Interviewer: The target is a bacterial DsrE/DsrF-like family protein.

Target sequence: MTDPITFTRHATILSSNIMQDTAILFTNEGLGQADRALRLKLAENFLLTLVENDTPPKSILFYGDGVKLCIVGSNCIDALLLLQEAGVPLILCRTCLEYYGLIDRVVVGQIGNMLQITEAMKSAGKVITV

Starting nanobody: QVQLQESGGGLVQPGGSLRLSCAASGSNFRITINGWYRQAPGKQREQVATIGRRGKINYADSVKGRFTISRDNAKNTVYLQMNSLKPEDTAVYYCNAILADSSGDFTLSWGQGTQVTVSS

Predicted starting complex, target first:
């Protein structure tokens, strides 16, 4: 006997909300490998897709150039704020921010350390680098 | 072209009420209004109240019990009923929306804002 959730979402019930066990990792300023303007456009689009489809990930992690998405002036700030308000932890690498001199320019997310980032990766069922 | 228009702001005494409206118009886009945000002078913009596509509502702690968000899908309009207003509610209130074009790209759009002033 199928429960109401299974019947309503027959094709995806067991895999629905797999994003809830997924950590998203940004290692670049943007999504993927491309010209900077395109990478940034794709990053905003990706994040807004998560908001629009109500598929928040377990966490979003940032190190390397990825921390630059969370500073003043980034085109991703509003989308990231929507995800943060939806309860998604956003964890930024302090070492990276210090290296770039960006600590005081962070406007979304929490500044963490590599232990916290590693623990978030280990506790997720899947880690996707975008 | 997509236009988001806030209305309903104004000057009100503490304890008073206002009702804000955010209406979206435009062609060639699917428009989802997320809710209400505010920005006081010298402060960062903050979320006030949101209503998800499936009706999930979130409020900032500072407005819970005083503000009520609602949506009229037929009019593509989102409302914010603000009761028991306090001087600290003084701000420009904005709505925003996610726009989906026919090619599947999403962008975020903001309204122009409406001033709410609460002063004795």
């Amino acid at each position: 006997m199928t429960d109401p959730i299974t019947f309503t979402r027959h094709a995806t019930i067991l895999s629905s909300n797999i994003m809830q066990d997924t950590a998203i990792l940004f290692t670049n300023e943007g999504l993927g490998q491309a010209d900077r303007a395109l990478r940034l456009k794709l990053a905003e689009n990706f994040l807004l897709t998560l908001v629009e489809n109500d598929t928040p990930p377990k966490s979003i992690l940032f190190y390397g150039d990825g921390v630059k998405l969370c500073i003043v002036g980034s085109n991703c700030i509003d989308a990231l704020l929507l995800l943060q308000e939806a309860g998604v932890p956003l964890i930024l690498c302090r070492t990276c921010l210090e290296y770039y001199g960006l600590i005081d320019r962070v406007v979304v997310g929490q500044i963490g350390n590599m232990l916290q980032i590693t623990e978030a990766m280990k506790s997720a069922g899947k880690v996707i680098t975008v | 072209q997509v236009q988001l228009q806030e209305s309903g702001g104004g000057l009100v005494q503490p304890g008073g009420s206002l009702r804000l409206s955010c209406a979206a118009s435009g062609s060639n886009f699917r428009i989802t209004i997320n809710g209400w945000y505010r920005q006081a002078p010298g402060k960062q913009r903050e979320q006030v109240a949101t209503i998800g596509r499936r009706g999930k509502i979130n409020y900032a702690d500072s407005v819970k019990g005083r503000f009520t968000i609602s949506r009229d899908n037929a009019k593509n309009t989102v409302y914010l009923q603000m009761n028991s207003l306090k001087p600290e509610d003084t701000a420009v209130y904005y709505c925003n929306a996610i726009l989906a074009d026919s090619s599947g790209d999403f962008t975020l759009s903001w309204g122009q804002g409406t001033q709410v002033t609460v002063s004795s």

Designer: Every structure and outcome here is computed, with no experimental confirmation.

Interviewer: The first step is Arg54→Lys in the binder's CDR2, numbering sequentially along each chain. Is it worth making?

Designer: Not for binding; no change is expected. Both residues only graze the target's Asp54, so one positive side chain replaces another that is doing little. The starting design remains the current lead.

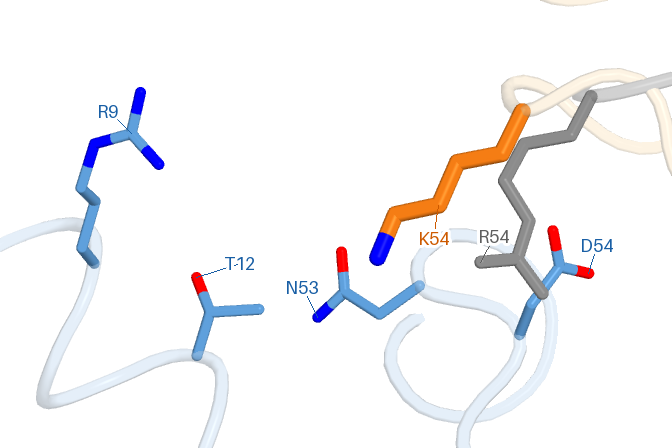
Arg54→Lys near target Asn53 and Asp54, with the old side chain gray, the new one orange and target residues blue. The close-ups each come from a single predicted structure, whose polar contacts are dashed; the text follows the consensus of the predictions, so the two can differ.

Interviewer: With Thr32→Val in CDR1 and Phe106→Tyr in CDR3, would the binder do better or worse?

Designer: Better, by prediction, and both mutations carry forward. Val32 still rests against target Glu52 but cannot make threonine's hydrogen bond to it. Tyr106 keeps the backbone hydrogen bond to target Asn45 and lies against Leu48 and Thr49, though no longer Glu52. Elsewhere, the binder's Arg45 gains a salt bridge to target Glu85, and its Lys56 engages target Asp54. This step alone cannot divide the credit between the mutations.

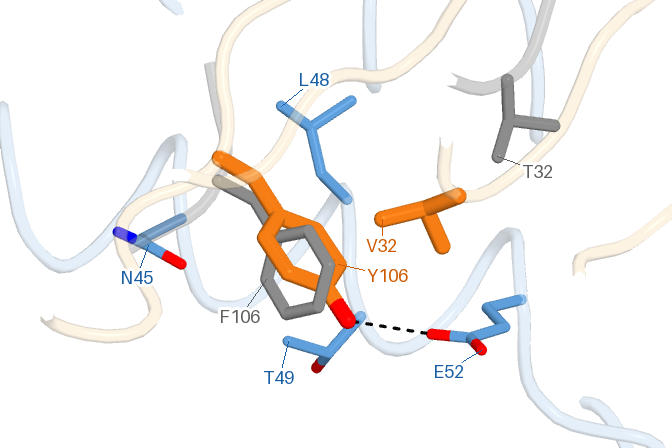
Thr32→Val and Phe106→Tyr with target Asn45, Leu48, Thr49 and Glu52.

Interviewer: I'm tempted to skip Lys56→Arg in CDR2 with Asn96→Ser in CDR3. Would I miss a better binder?

Designer: No, predicted binding declines, so the current lead stays. Arg56 trades lysine's hydrogen bond to the backbone of target Asp54 for a salt bridge, and also reaches Ala86. Ser96 loses asparagine's faint touch on target Leu82. The binder settles differently, and its framework residues Tyr37, Arg45 and Gln47 let go of target Glu85. That loss may outweigh the new salt bridge, though either mutation could be responsible.

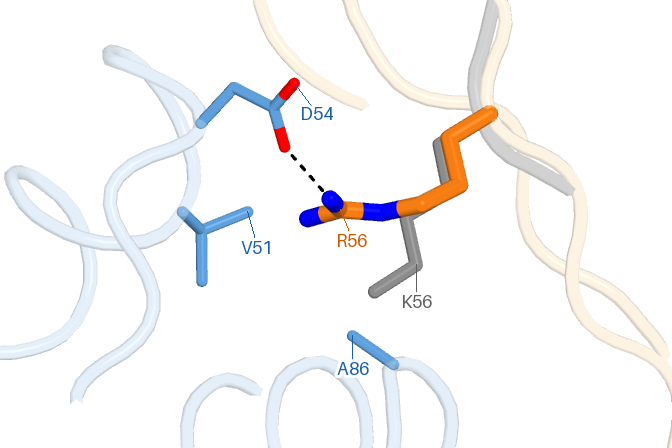
Lys56→Arg with target Val51, Asp54 and Ala86.

Interviewer: Does Lys56→Asn on its own make a better binder?

Designer: No, a far worse one in the prediction, and we keep lysine. The variant has no reliable placement on the target. Lys56 lies along target Asp54 and hydrogen-bonds to its backbone; asparagine is shorter and uncharged, so it plausibly lacks both the reach and the attraction to that acidic loop.

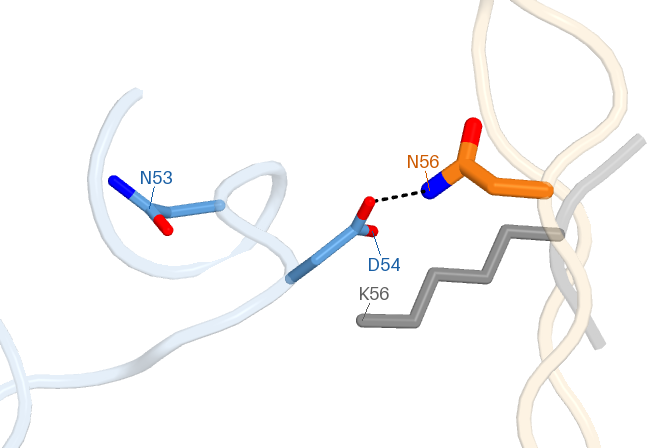
Lys56→Asn near target Asn53 and Asp54.

Interviewer: Does a variant with Asn96→Leu and Tyr106→Ile, both in CDR3, outperform the current lead?

Designer: No, it is predicted to underperform badly, and neither mutation stays. The complex is too uncertain to read new contacts from. Asn96 only brushes target Leu82, while Tyr106 covers Leu48 and Thr49. Replacing that flat ring with a branched side chain is the more obvious suspect, but the two effects aren't separated.

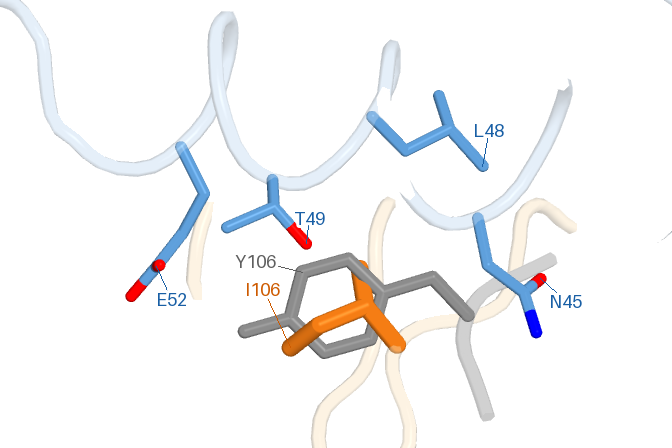
Tyr106→Ile with target Asn45, Leu48, Thr49 and Glu52.

Interviewer: I'm thinking about Gly52→Asn in CDR2. Worth it?

Designer: Probably, yes. A gain in binding is predicted, and this becomes the current lead. Glycine makes no lasting contact, whereas asparagine's amide hydrogen-bonds to target Asp54. The binder's Arg54 also picks up a salt bridge to target Glu52. A small hydrogen-bond donor seems well suited to a spot near these acidic residues.

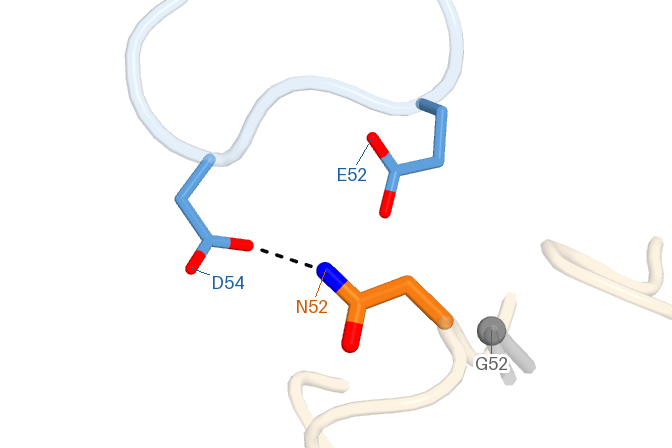
Gly52→Asn with target Glu52 and Asp54.

Interviewer: Would reverting with Tyr106→Phe, and nothing else, bind better or worse?

Designer: Far worse, according to the prediction, so tyrosine stays. Phenylalanine keeps the backbone bond to target Asn45, still covers Leu48 and Thr49, and adds contact with Glu52. But the binder moves: its Arg30 and Arg53 engage target Glu52 as its Arg54 lets go, and its Tyr37 and Arg45 lose target Glu85. I infer that the hydroxyl favors the orientation that brings the framework onto Glu85, although the local contacts don't show how.

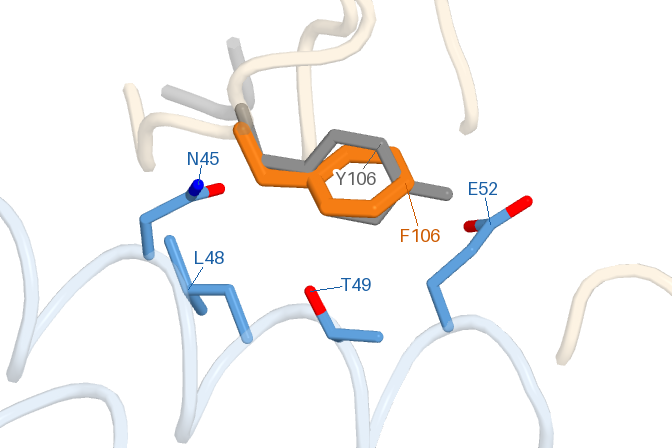
Tyr106→Phe with target Asn45, Leu48, Thr49 and Glu52.

Interviewer: Suppose I leave out Leu108→Asp in CDR3. Am I passing up a better binder?

Designer: No, leave it out; predicted binding falls steeply. Leu108 nestles against target Leu48, Asp78 and Leu82, and with aspartate no dependable complex emerges. The likely reason is that a negative charge is costly to bury between leucines and is also repelled by Asp78.

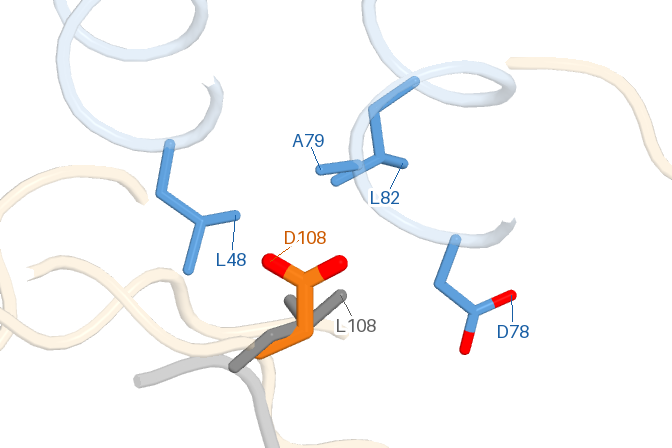
Leu108→Asp with target Leu48, Asp78, Ala79 and Leu82.

Interviewer: Does Ile33→Ala in CDR1 improve the binder?

Designer: Yes, it is predicted to, and it joins the current lead. Isoleucine presses against target Glu52, while alanine hardly reaches it. The binder's Asn52 and Ile98 now close in on that glutamate, with Asn52 hydrogen-bonding to its backbone, although the salt bridge from the binder's Arg54 goes. Removing isoleucine may let its neighbors sit better.

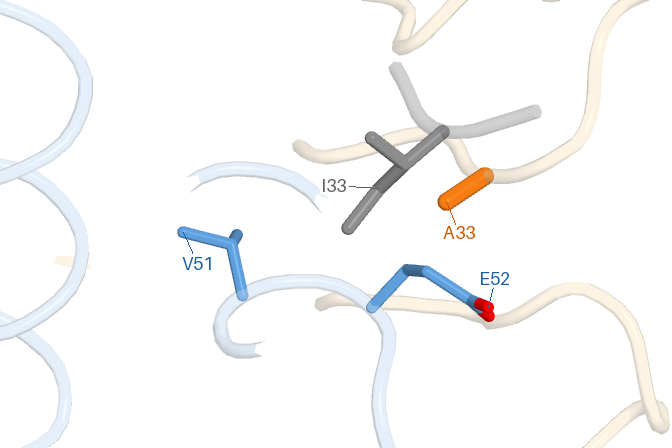
Ile33→Ala with target Val51 and Glu52.

Interviewer: Take Asn52→Tyr in CDR2 together with Asp105→Thr and Tyr106→Phe in CDR3. Does that beat the current lead?

Designer: No, it falls far behind in the prediction and is dropped. No trustworthy arrangement appears. In the current lead, Asn52 hydrogen-bonds to target Asp54 and the Glu52 backbone, Asp105 to target Asn45, and Tyr106 now to target Glu52 as well. The mutations put all of that at risk. Tyr106→Phe is already costly alone, so the other two can't be judged individually.

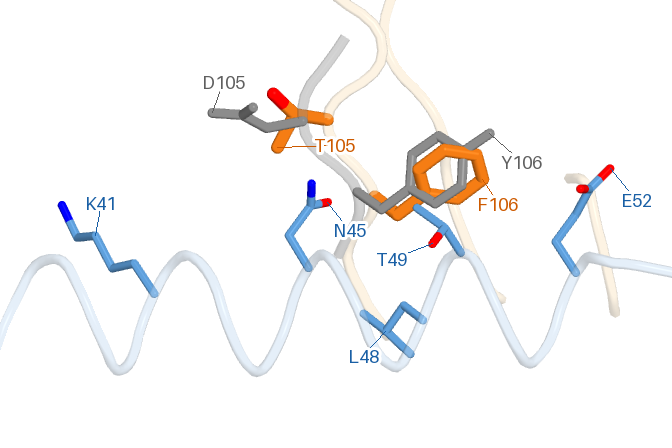
Asp105→Thr and Tyr106→Phe with target Lys41, Asn45, Leu48, Thr49 and Glu52.

Interviewer: Is Ile98→Met in CDR3 worth trying?

Designer: Probably not; binding is predicted to drop sharply, so isoleucine stays. Methionine touches the same target residues, Leu48, Val51 and Glu52, but the binder's Asn52 loses its hold on Glu52. That only partly explains so large a fall. Perhaps the stiffer, branched isoleucine fits this largely hydrophobic patch in a way flexible methionine cannot.

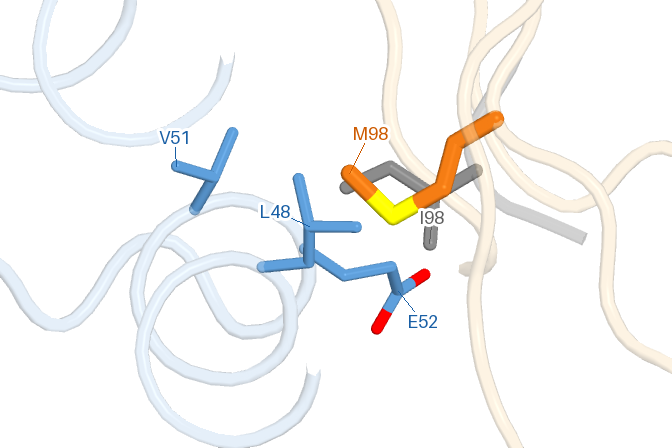
Ile98→Met with target Leu48, Val51 and Glu52.

Interviewer: What about Ala33→Tyr in CDR1, Asn58→Lys in CDR2 and Thr107→Ser in CDR3 together: better or worse?

Designer: Better, as modelled, and all three carry forward. Tyr33 spreads over target Val51 and Glu52, while the binder's Ile98 gives up its Glu52 contact. Lys58 hydrogen-bonds to the backbone of target Asp54, where asparagine had no steady partner. Ser107, like threonine, just skims target Leu48. The new contacts point to Tyr33 and Lys58, but neither is isolated. Evidently position 33 can hold a large residue, so alanine's earlier gain may reflect shape more than size.

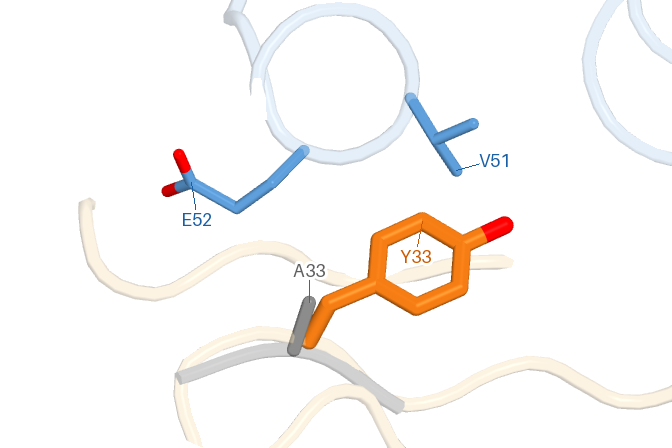
Ala33→Tyr with target Val51 and Glu52.

Interviewer: If I pass over Ser107→Tyr, do I miss a better binder?

Designer: No, it is expected to bind about the same, and serine stays. Even the large ring only grazes target Leu48, suggesting that this side chain contributes little. The binder's Asn52 and Arg53 lose some close contact with target Glu52, at no evident cost.

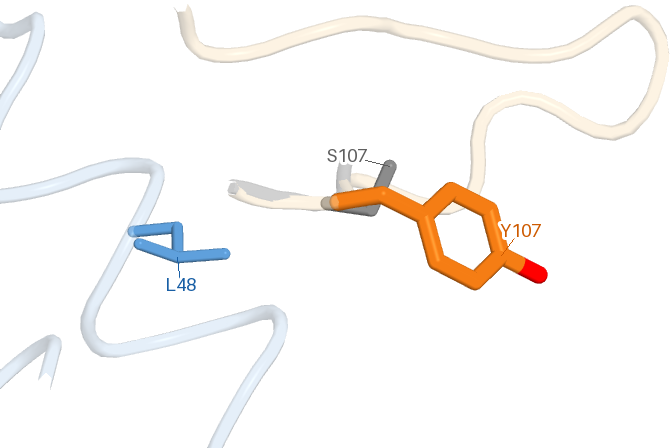
Ser107→Tyr near target Leu48.

Interviewer: Does Arg53→Tyr in CDR2 make the binder any better?

Designer: No, it's predicted to be no different, so the current lead holds. Arg53 leans on target Glu52 and forms a salt bridge with it, whereas tyrosine scarcely meets it. The binder's Val32 and Asn52 also ease away. However, its Arg54 takes over, forming a salt bridge and a hydrogen bond to the Glu52 backbone, which probably compensates.

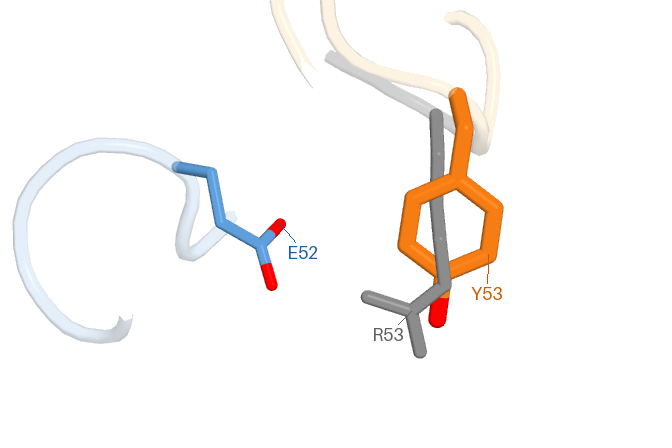
Arg53→Tyr near target Glu52.

Interviewer: And does Arg53→Ser outperform the current lead?

Designer: No, they are predicted to perform alike, and arginine stays. Serine also makes little contact with target Glu52, and the binder's Arg54 steps in with the same bonds. Since a small and a large replacement behave similarly, it seems either arginine can supply the positive charge.

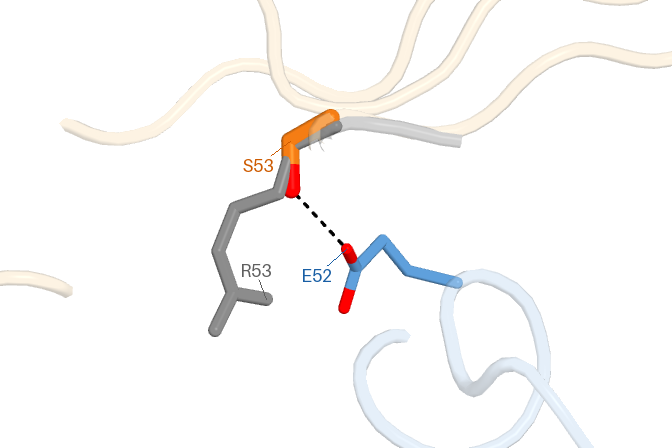
Arg53→Ser near target Glu52.

Interviewer: Would Ser107→His be worthwhile?

Designer: Not for binding; no change is predicted, so it isn't kept. Histidine stays at the fringe of target Leu48, as serine, threonine and tyrosine do, which fits a tolerant position at the edge of the interface.

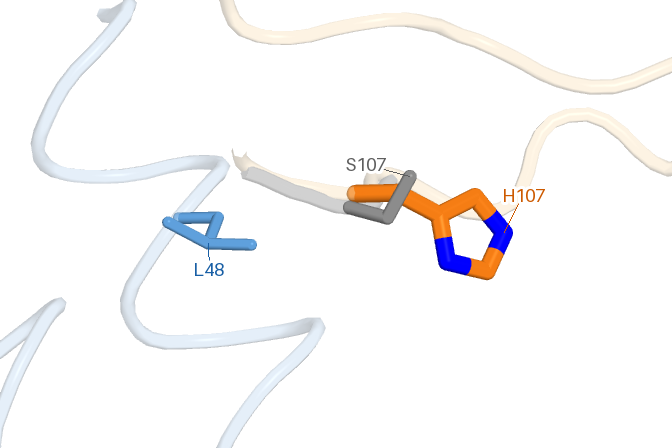
Ser107→His near target Leu48.

Interviewer: Which design comes out best overall?

Designer: The one carrying Thr32→Val, Ile33→Tyr, Gly52→Asn, Asn58→Lys, Phe106→Tyr and Thr107→Ser. It is predicted to bind far better than the starting nanobody, with a confidently modelled interface.

Final sequence: QVQLQESGGGLVQPGGSLRLSCAASGSNFRIVYNGWYRQAPGKQREQVATINRRGKIKYADSVKGRFTISRDNAKNTVYLQMNSLKPEDTAVYYCNAILADSSGDYSLSWGQGTQVTVSS

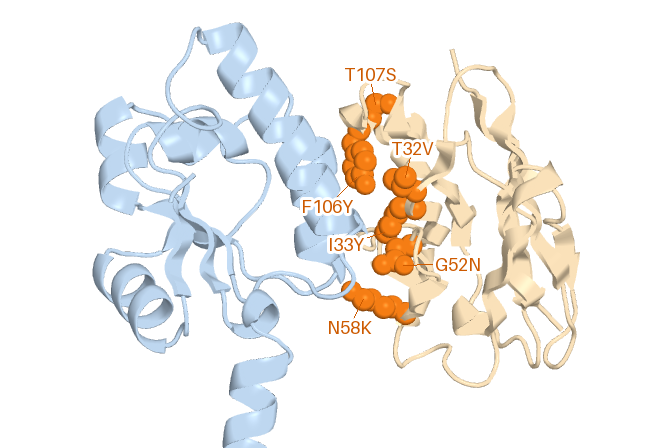
The whole final complex, with the target pale blue, the binder pale orange and side chains that differ from the start as orange spheres.

Interviewer: So what does this target want from a binder?

Designer: The predictions favor hydrophobic cover for the target's helical Leu48, Val51 and Leu82. On the binder, that means isoleucine at 98 and leucine at 108, joined by Tyr33, Tyr37 and Trp110. They also favor tyrosine at 106, which lies across target Leu48 and Thr49 and hydrogen-bonds to Glu52 and, through its backbone, Asn45.

For the target's acidic Glu52 and Asp54, they favor hydrogen-bond donors and positive charge in CDR2: asparagine at 52, lysine at 56, probably lysine at 58, and an arginine at 53 or 54 within reach of Glu52. The binder's framework Tyr37, Arg45 and Gln47 should stay on target Glu85, since both variants that move away from it are predicted to bind worse.

Binder position 107 looks tolerant, as does 53 while Arg54 is present. The changes to avoid are a negative charge at 108, methionine at 98, a short neutral residue like asparagine at 56, and loss of the tyrosine hydroxyl at 106.